Antibody variants against a DivIVA domain-containing protein

Our target is a DivIVA domain-containing protein, or possibly one domain of it. The site spans strands, loops and part of a helix, and it mixes arginines with aromatic and aliphatic side chains.

Here is the target: MDESRRTPDGDIFTPPVVVRPPTRGARPYRRVEIYGRLVGKAYTAEDVAEFIRRAGVDDPDLDDPDLVGWRGGDATVWTAE

And here is the starting antibody Fv: VH: QVQLVQSGAEVKKPGASVKVSCKGSGYTFTDYLMHWVRQAPGQRLEWIGEIEPENGETKYNQKFKGRVTLTVDISASTAYMELSSLRSEDTAVYYCARGGGPEKLESLIYIWGQGTLVTVSS VL: DVVMTQSPLSLPVTPGEPASISCRSSQSDPYGESNFLFNWYLQKPGQSPQLLIYGASNRASGVPDRFSGSGSGTDFTLKISRVEAEDVGVYYCMQSIGNSATFGQGTKVEIK

The predicted pose of the binder on its target:
């Protein structure tokens, strides 16, 4: 699934939160970026929500594509294939 | 304990290149960003860029874009900064610094190496 | 580019007295959450910089509680409640947003 979207001018849309693809290995994780800065490793969607709350956004909607860009699978995907 | 040990001082002529190394120990090298920061004599700290060791991805201060290259050797737990086309104003102490803090904030510039003096003089 | 402006640039202090350093950023966080990305560093004479405060107000490990940080938006303050001789050095604020990480000019704190 292509999580990348484009603006009307053809540029890649980048929401304020980006969640990278799950890593391979025994304990997969997804690195989280906020404002283009890495904030840490998430092992669950709850970890992503916690990062966003610590950045000052109450009750984040992880399915809102204007808030969170999921790369390599949506919020239900936590293993690499 | 976490430690960053940098290569020794360098004296260079204008137009040359310099490559500074930074060996990390006491932690899992690929878990943290490596930042590079410099400080010219009597001047403020200046961020050069950062590298993500796991995948080699870099971000650069636009001031240095085209002249700086950050790399890692994961097997040696060592980061490198190469600065080309040196000028006298590149005379500075160059620091590596590991990211991360008590809250797992990877972009936080946290643990610093001892610094490497690079002198550019004709 | 982001500009970080510190005040004062030189701060002579008497031991035991309080000290205060201000920092203003030319750019706020687009979501108004710039506290998240705002930090303070101390560089003691002859040493590498060390982290003092992260996220505007959180003390780094091993930092004495006489140091405190505050502020929001574009205006941030570092306070030392009772200056000690070991606190001399240059204090830098720093903000990191996007592909930009910018330090202030530094405030030199010294014993008068």
């Amino acid at each position: 699934m292509d999580e990348s979207r484009r603006t009307p001018d053809g540029d890649i849309f980048t929401p304020p939160v980006v969640v990278r693809p799950p890593t391979r290995g025994a304990r997969p994780y997804r690195r989280v970026e906020i404002y283009g800065r890495l904030v840490g490793k998430a092992y669950t969607a709850e970890d992503v929500a916690e990062f966003i709350r610590r950045a000052g956004v109450d009750d984040p909607d992880l399915d809102d594509p204007d808030l969170v860009g999921w790369r390599g699978g949506d919020a239900t995907v936590w293993t690499a294939e | 304990q976490v430690q960053l040990v940098q290569s020794g001082a360098e004296v260079k002529k204008p137009g040359a290149s310099v490559k500074v190394s930074c060996k990390g120990s006491g932690y899992t090298f690929t878990d943290y960003l490596m930042h590079w920061v410099r400080q010219a004599p009597g001047q403020r700290l200046e961020w050069i860029g950062e590298i993500e060791p796991e995948n080699g991805e870099t971000k650069y201060n636009q001031k240095f874009k085209g002249r700086v290259t950050l790399t890692v050797d994961i097997s040696a737990s060592t980061a490198y900064m190469e600065l080309s086309s040196l000028r006298s104003e590149d005379t500075a102490v160059y620091y590596c610094a590991r990211g991360g803090g008590p809250e797992k904030l990877e972009s936080l510039i946290y643990i610093w190496g001892q610094g490497t003096l690079v002198t550019v003089s004709s | 580019d982001v500009v970080m402006t510190q005040s004062p640039l030189s701060l002579p202090v008497t031991p035991g007295e309080p000290a205060s350093i201000s920092c203003r950023s030319s750019q706020s966080d687009p979501y108004g959450e710039s506290n998240f990305l705002f930090n303070w560093y101390l560089q003691k004479p002859g040493q590498s910089p060390q982290l003092l405060i992260y996220g505007a107000s959180n003390r780094a490990s091993g930092v004495p509680d006489r140091f405190s940080g505050s502020g929001s938006g574009t205006d941030f303050t570092l306070k030392i409640s009772r200056v000690e001789a070991e606190d001399v050095g240059v204090y830098y604020c720093m903000q990191s947003i996007g592909n930009s990480a910018t330090f202030g000019q530094g405030t030199k704190v010294e014993i008068k």

We number sequentially along each chain, without an antibody numbering scheme, and call binder residues heavy or light. Every structure and every effect on binding is computed, not measured. Each trial edits the working design, the best variant so far, which changes only when a trial improves on it.

1. We begin with heavy p.Glu50Ser, which is predicted to hurt binding badly. In CDR-H2, the glutamate forms a salt bridge with target Arg37, whereas the serine variant cannot be placed reliably on the target. Serine is short and neutral, so losing that charge pairing is the likely cause. We keep the glutamate.

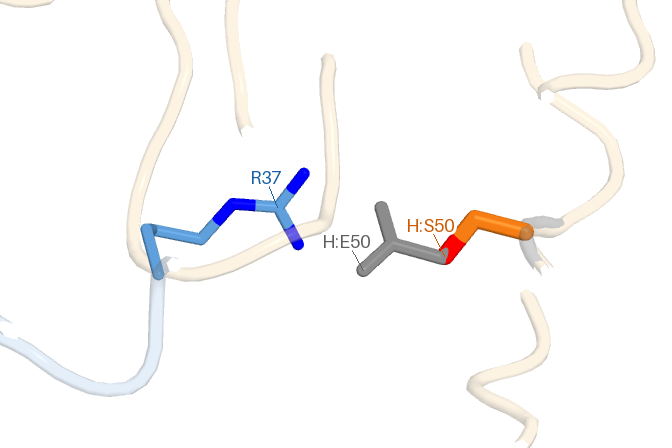
Heavy p.Glu50Ser is laid onto the earlier pose beside target Arg37, with the old side chain gray, the new one orange and the target blue. Only one of the repeated predictions is pictured each time, with dashes for its possible hydrogen bonds; a bond that most other predictions lack is treated as absent in the text.

2. We can expect light p.Phe36Tyr to make binding neither stronger nor weaker. This CDR-L1 phenylalanine rests against target Val39 and Ala55. Tyrosine keeps both contacts and adds target Ile34, while elsewhere heavy Glu52 loses its salt bridge to target Arg31. Either ring seems to suit this nonpolar patch, and the working design stands.

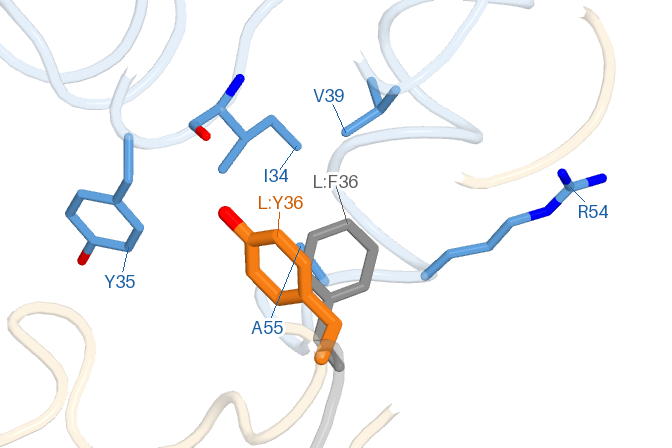
Light p.Phe36Tyr is shown with target Ile34, Val39 and Ala55.

3. Following heavy p.Leu105Pro, predicted binding is enhanced. Both residues touch target Val39 from CDR-H3, so the local contact does not explain the gain, although light Ile97 now meets target Tyr35. Proline restricts the backbone and may steady the loop, whose next residues lie along a target strand. We carry it forward.

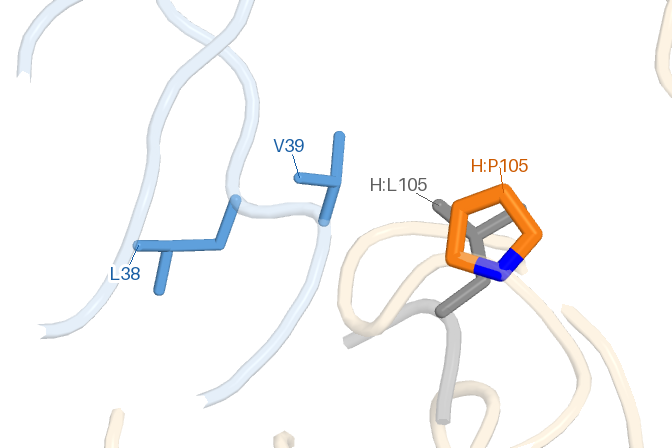
Heavy p.Leu105Pro appears beside target Leu38 and Val39.

4. With heavy p.Pro105Leu and heavy p.Ile109Met, the modelled binder holds the target far less firmly. The leucine still touches target Val39, and neither residue at heavy 109 makes a lasting contact. However, heavy Glu54 loses its salt bridge to target Arg31, and heavy Ser107 loses a hydrogen bond to target Leu38. CDR-H3 may sit differently, but we cannot apportion the blame, and both edits are dropped.

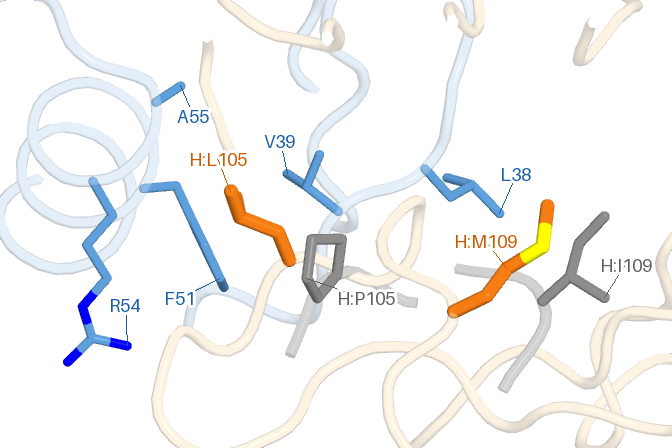
Heavy p.Pro105Leu and p.Ile109Met are shown with target Leu38, Val39, Phe51 and Arg54.

5. Next we evaluate heavy p.Lys104Val, which neither helps nor hurts predicted binding. Lysine and valine alike only graze target Val39, which suggests that this CDR-H3 side chain contributes little to the interface. The lysine stays.

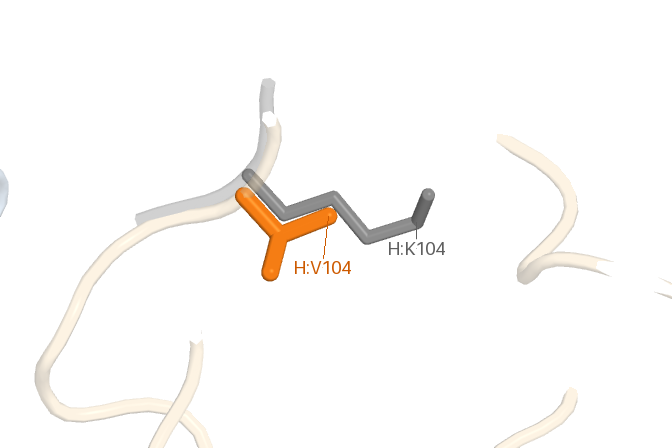
Heavy p.Lys104Val is shown with no target residue near enough to draw.

6. There is reason to expect that heavy p.Glu106Gly makes binding much weaker. This CDR-H3 glutamate pairs with target Arg31, lies across target Leu38, Val39 and Gly40, and makes backbone hydrogen bonds to that strand. With glycine, no dependable pose emerges. Removing the charge and the packing while loosening the backbone probably undoes an anchor, and we retain the glutamate.

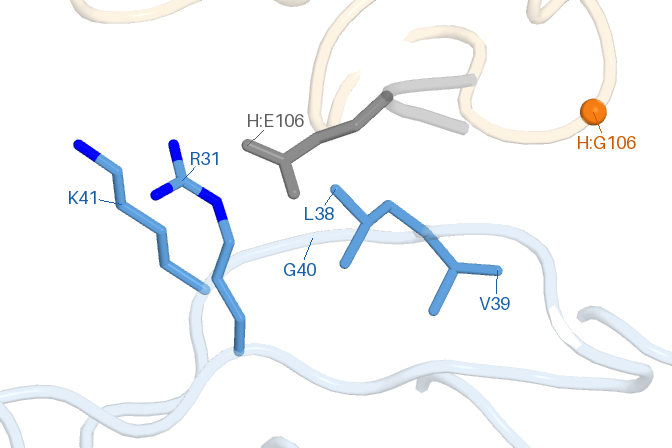
Heavy p.Glu106Gly is laid onto the earlier pose near target Arg31, Leu38, Val39 and Gly40.

7. Following heavy p.Glu52Tyr, computed binding is essentially unaltered. The CDR-H2 glutamate forms a salt bridge with target Arg20 and touches target Leu38. Tyrosine instead leans on target Arg31 and hydrogen-bonds to it. One set of contacts apparently compensates for the other, and the edit is not adopted.

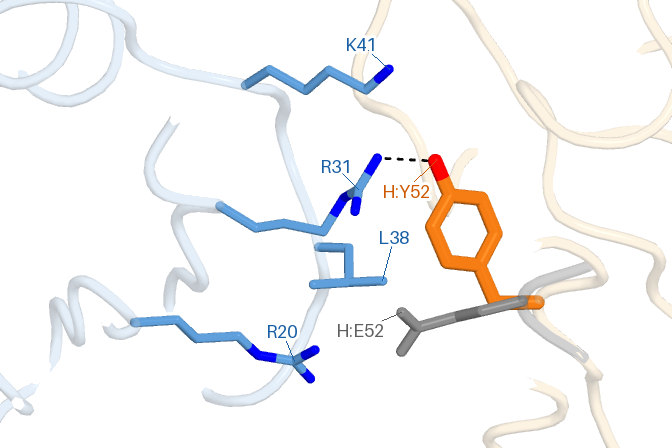
Heavy p.Glu52Tyr appears among target Arg20, Arg31 and Leu38.

8. With heavy p.Pro102Asp and heavy p.Pro105Phe, the binder is predicted to grip much less firmly. Heavy 102 loses its backbone hydrogen bond to target Arg54. Heavy 105 trades target Val39 for target Asp47, Glu50, Phe51 and Arg54, the pose shifts, and heavy Glu106 loses its backbone bond to target Leu38. The new contacts may come at the expense of strand pairing, though neither edit is isolated. Both prolines stay.

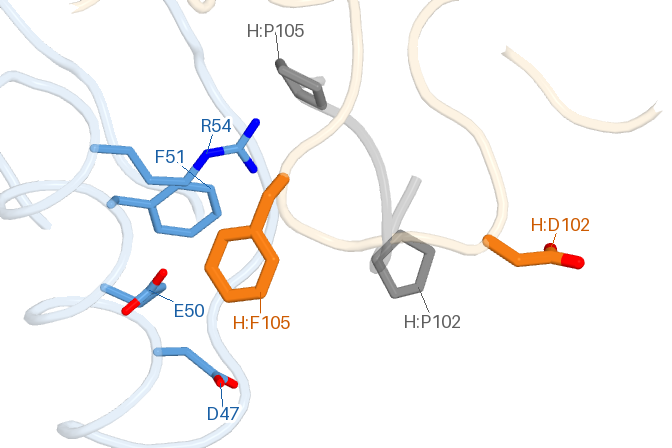
Heavy p.Pro102Asp and p.Pro105Phe are shown near target Asp47, Glu50, Phe51 and Arg54, with the old binder laid onto the new pose.

9. We now evaluate heavy p.Lys59Ser with light p.Phe36Tyr, which together hurt predicted binding severely. The CDR-H2 lysine hydrogen-bonds to the backbone of target Gly36, despite the like charge of target Arg37 nearby, and the phenylalanine covers its nonpolar patch. The variant has no trustworthy pose. Since the tyrosine alone is neutral in trial 2, suspicion falls on losing the lysine. We take neither edit.

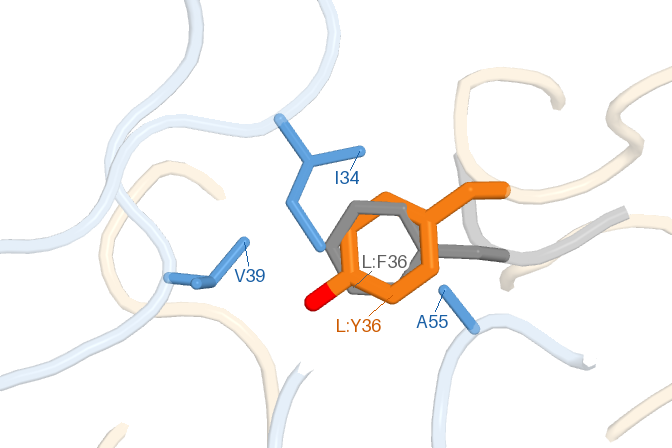
Light p.Phe36Tyr is drawn beside target Ile34, Val39 and Ala55.

10. We can expect light p.Ser34Leu to make binding stronger. The CDR-L1 serine scarcely reaches target Tyr35, whereas leucine settles against it. A larger, nonpolar side chain plausibly covers more of the aromatic ring. The leucine joins the working design.

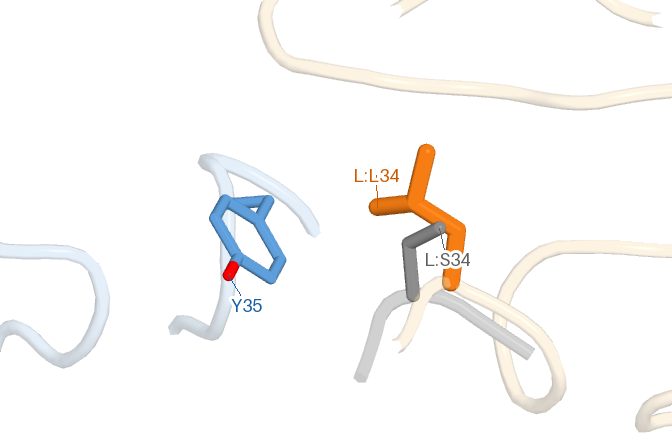
Light p.Ser34Leu is shown next to target Tyr35.

11. Following heavy p.Leu33Gly and light p.Asp29Pro, modelled binding is sharply reduced. The CDR-H1 leucine rests on target Leu38, and the CDR-L1 aspartate hydrogen-bonds to target Tyr35. Neither replacement keeps a steady contact, as glycine has no side chain to pack and proline's cannot accept a hydrogen bond. Either loss could matter, and we discard both edits.

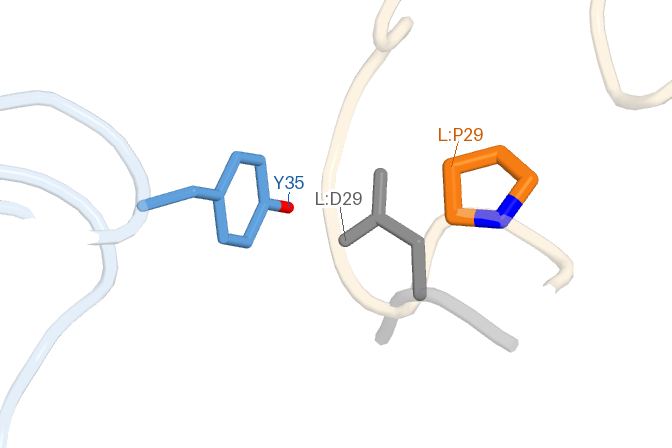
Light p.Asp29Pro is drawn with target Tyr35.

12. With light p.Glu33Leu and light p.Phe36Tyr, the binder is expected to hold the target more firmly. The CDR-L1 glutamate only brushes target Tyr35 and Ala55, but leucine nestles among target Pro16, Ile34, Tyr35, Ala55 and Val57. The ring at light 36 keeps target Ala55 and exchanges target Ile34 and Tyr35 for Val39 and Arg54. Given trial 2, matching leucine to a hydrophobic surface is the likelier explanation, though the edits may cooperate. Both go forward.

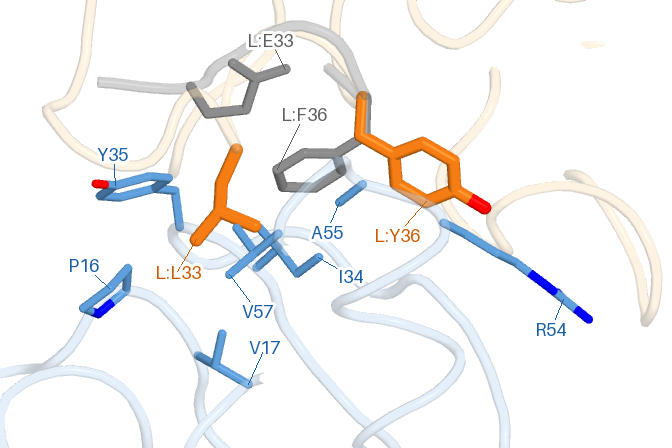
Light p.Glu33Leu and p.Phe36Tyr are shown near target Pro16, Ile34, Tyr35, Ala55 and Val57, with the old binder laid onto the new pose.

13. We evaluate heavy p.Pro105Val with heavy p.Leu108Ala, and the pair hurts computed binding. Valine preserves the contact with target Val39, and heavy 108 has no stable contact before or after. Between them, however, heavy Glu106 loses its backbone bond to target Leu38, and heavy Ser107 comes away from target Arg37. This suggests a change in loop shape, which either edit could cause. Neither is kept.

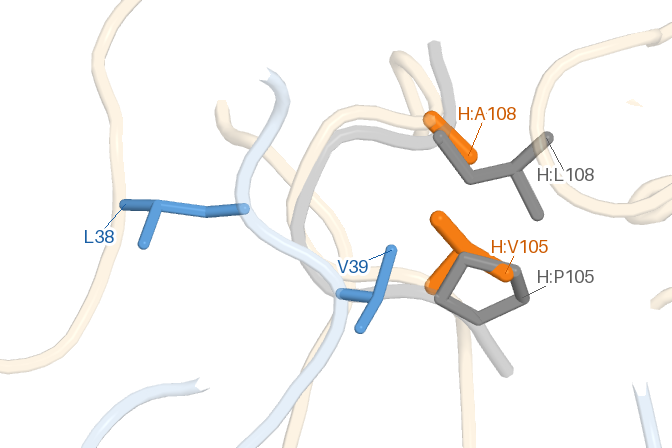
Heavy p.Pro105Val and p.Leu108Ala appear with target Leu38 and Val39.

14. There is reason to expect that heavy p.Ser107Tyr leaves binding about as strong as before. Both residues lie against target Arg37 and Leu38 and pair backbone to backbone with the latter. Serine's additional hydrogen bond to that backbone disappears, so it seems dispensable or compensated. The working design keeps serine.

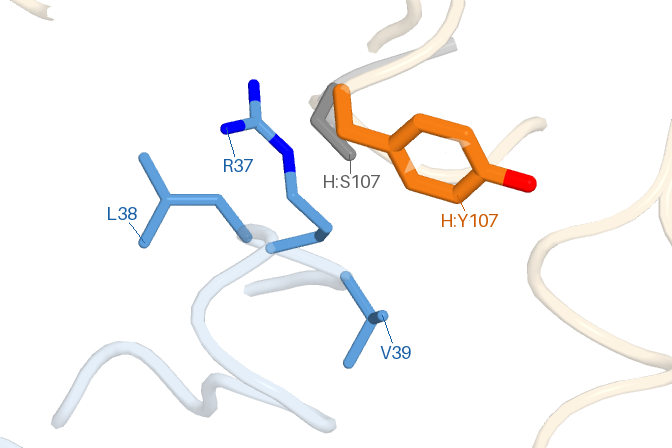
Heavy p.Ser107Tyr is shown along target Arg37, Leu38 and Val39.

15. Following light p.Leu37Glu, predicted binding is greatly reduced. The CDR-L1 leucine touches target Ile34 and Arg37. Glutamate keeps only the arginine contact and forms no salt bridge with it, while heavy-chain contacts to target Arg20, Tyr29 and Val39 are lost. Partly burying an unpaired charge is probably costly, even with an arginine close by. The leucine remains.

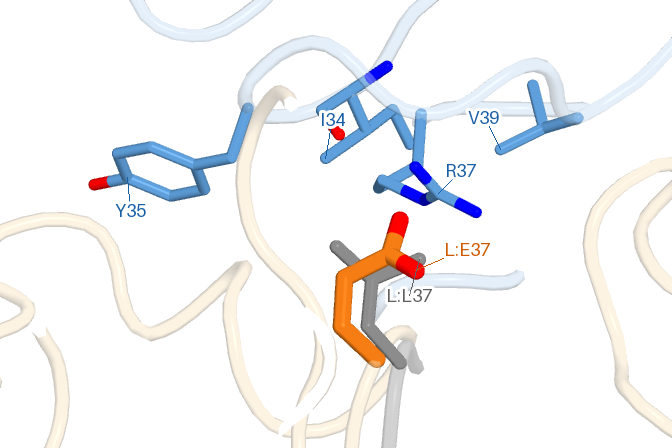
Light p.Leu37Glu appears among target Ile34, Tyr35, Arg37 and Val39.

16. With heavy p.Ser107Trp, the modelled binder holds the target less firmly. Like tyrosine, tryptophan keeps the packing on target Arg37 and Leu38 and the backbone pairing, and gives up serine's extra hydrogen bond. Those contacts therefore cannot explain the difference. Its greater bulk may nudge the loop, since heavy Pro105 loses touch with target Val39. We stay with serine.

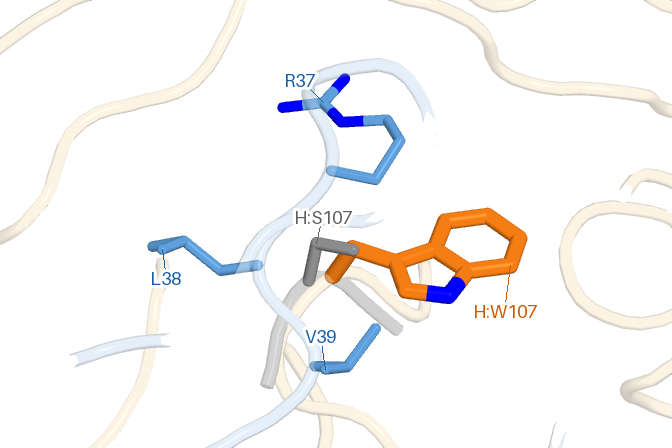
Heavy p.Ser107Trp is shown along target Arg37, Leu38 and Val39.

The best design overall is that of trial 12, which carries heavy p.Leu105Pro with light p.Glu33Leu, p.Ser34Leu and p.Phe36Tyr. Its interface is confidently modelled, and it is predicted to bind far better than the start.

Here is its sequence: VH: QVQLVQSGAEVKKPGASVKVSCKGSGYTFTDYLMHWVRQAPGQRLEWIGEIEPENGETKYNQKFKGRVTLTVDISASTAYMELSSLRSEDTAVYYCARGGGPEKPESLIYIWGQGTLVTVSS VL: DVVMTQSPLSLPVTPGEPASISCRSSQSDPYGLLNYLFNWYLQKPGQSPQLLIYGASNRASGVPDRFSGSGSGTDFTLKISRVEAEDVGVYYCMQSIGNSATFGQGTKVEIK

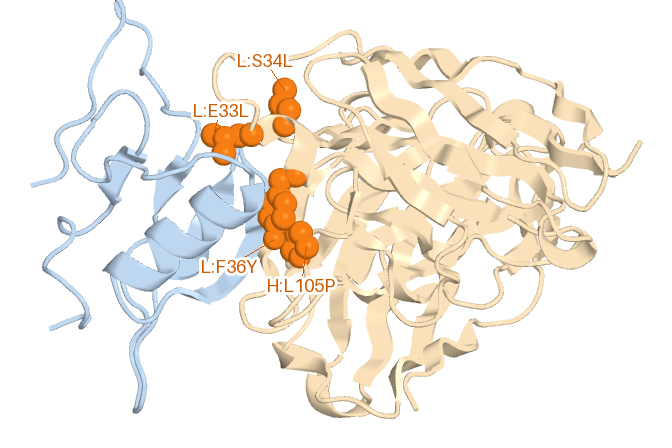
The whole final complex shows the target in pale blue, the binder in pale orange and the side chains that differ from the start as orange spheres.

So what does this target want? On its basic side, the predictions favor glutamates at heavy 50 and 106, paired with target Arg37 and Arg31 respectively, and probably lysine at heavy 59. They favor a CDR-H3 that pairs its backbone with target Leu38 and Val39, with proline at heavy 105. Around target Ile34, Tyr35 and Ala55, they favor nonpolar cover: leucines at light 34, 37 and probably 33, beside an aromatic ring at light 36. There is some latitude, since heavy 104 accepts valine, and heavy 52 and 107 accept tyrosine.

The predictions argue against trimming the anchoring glutamates, putting an acid at light 37 or tryptophan at heavy 107, and removing the contacts of heavy Leu33 and light Asp29 together. They also disfavor CDR-H3 edits that pull the loop away from target Arg31 and Leu38, even when new contacts appear elsewhere.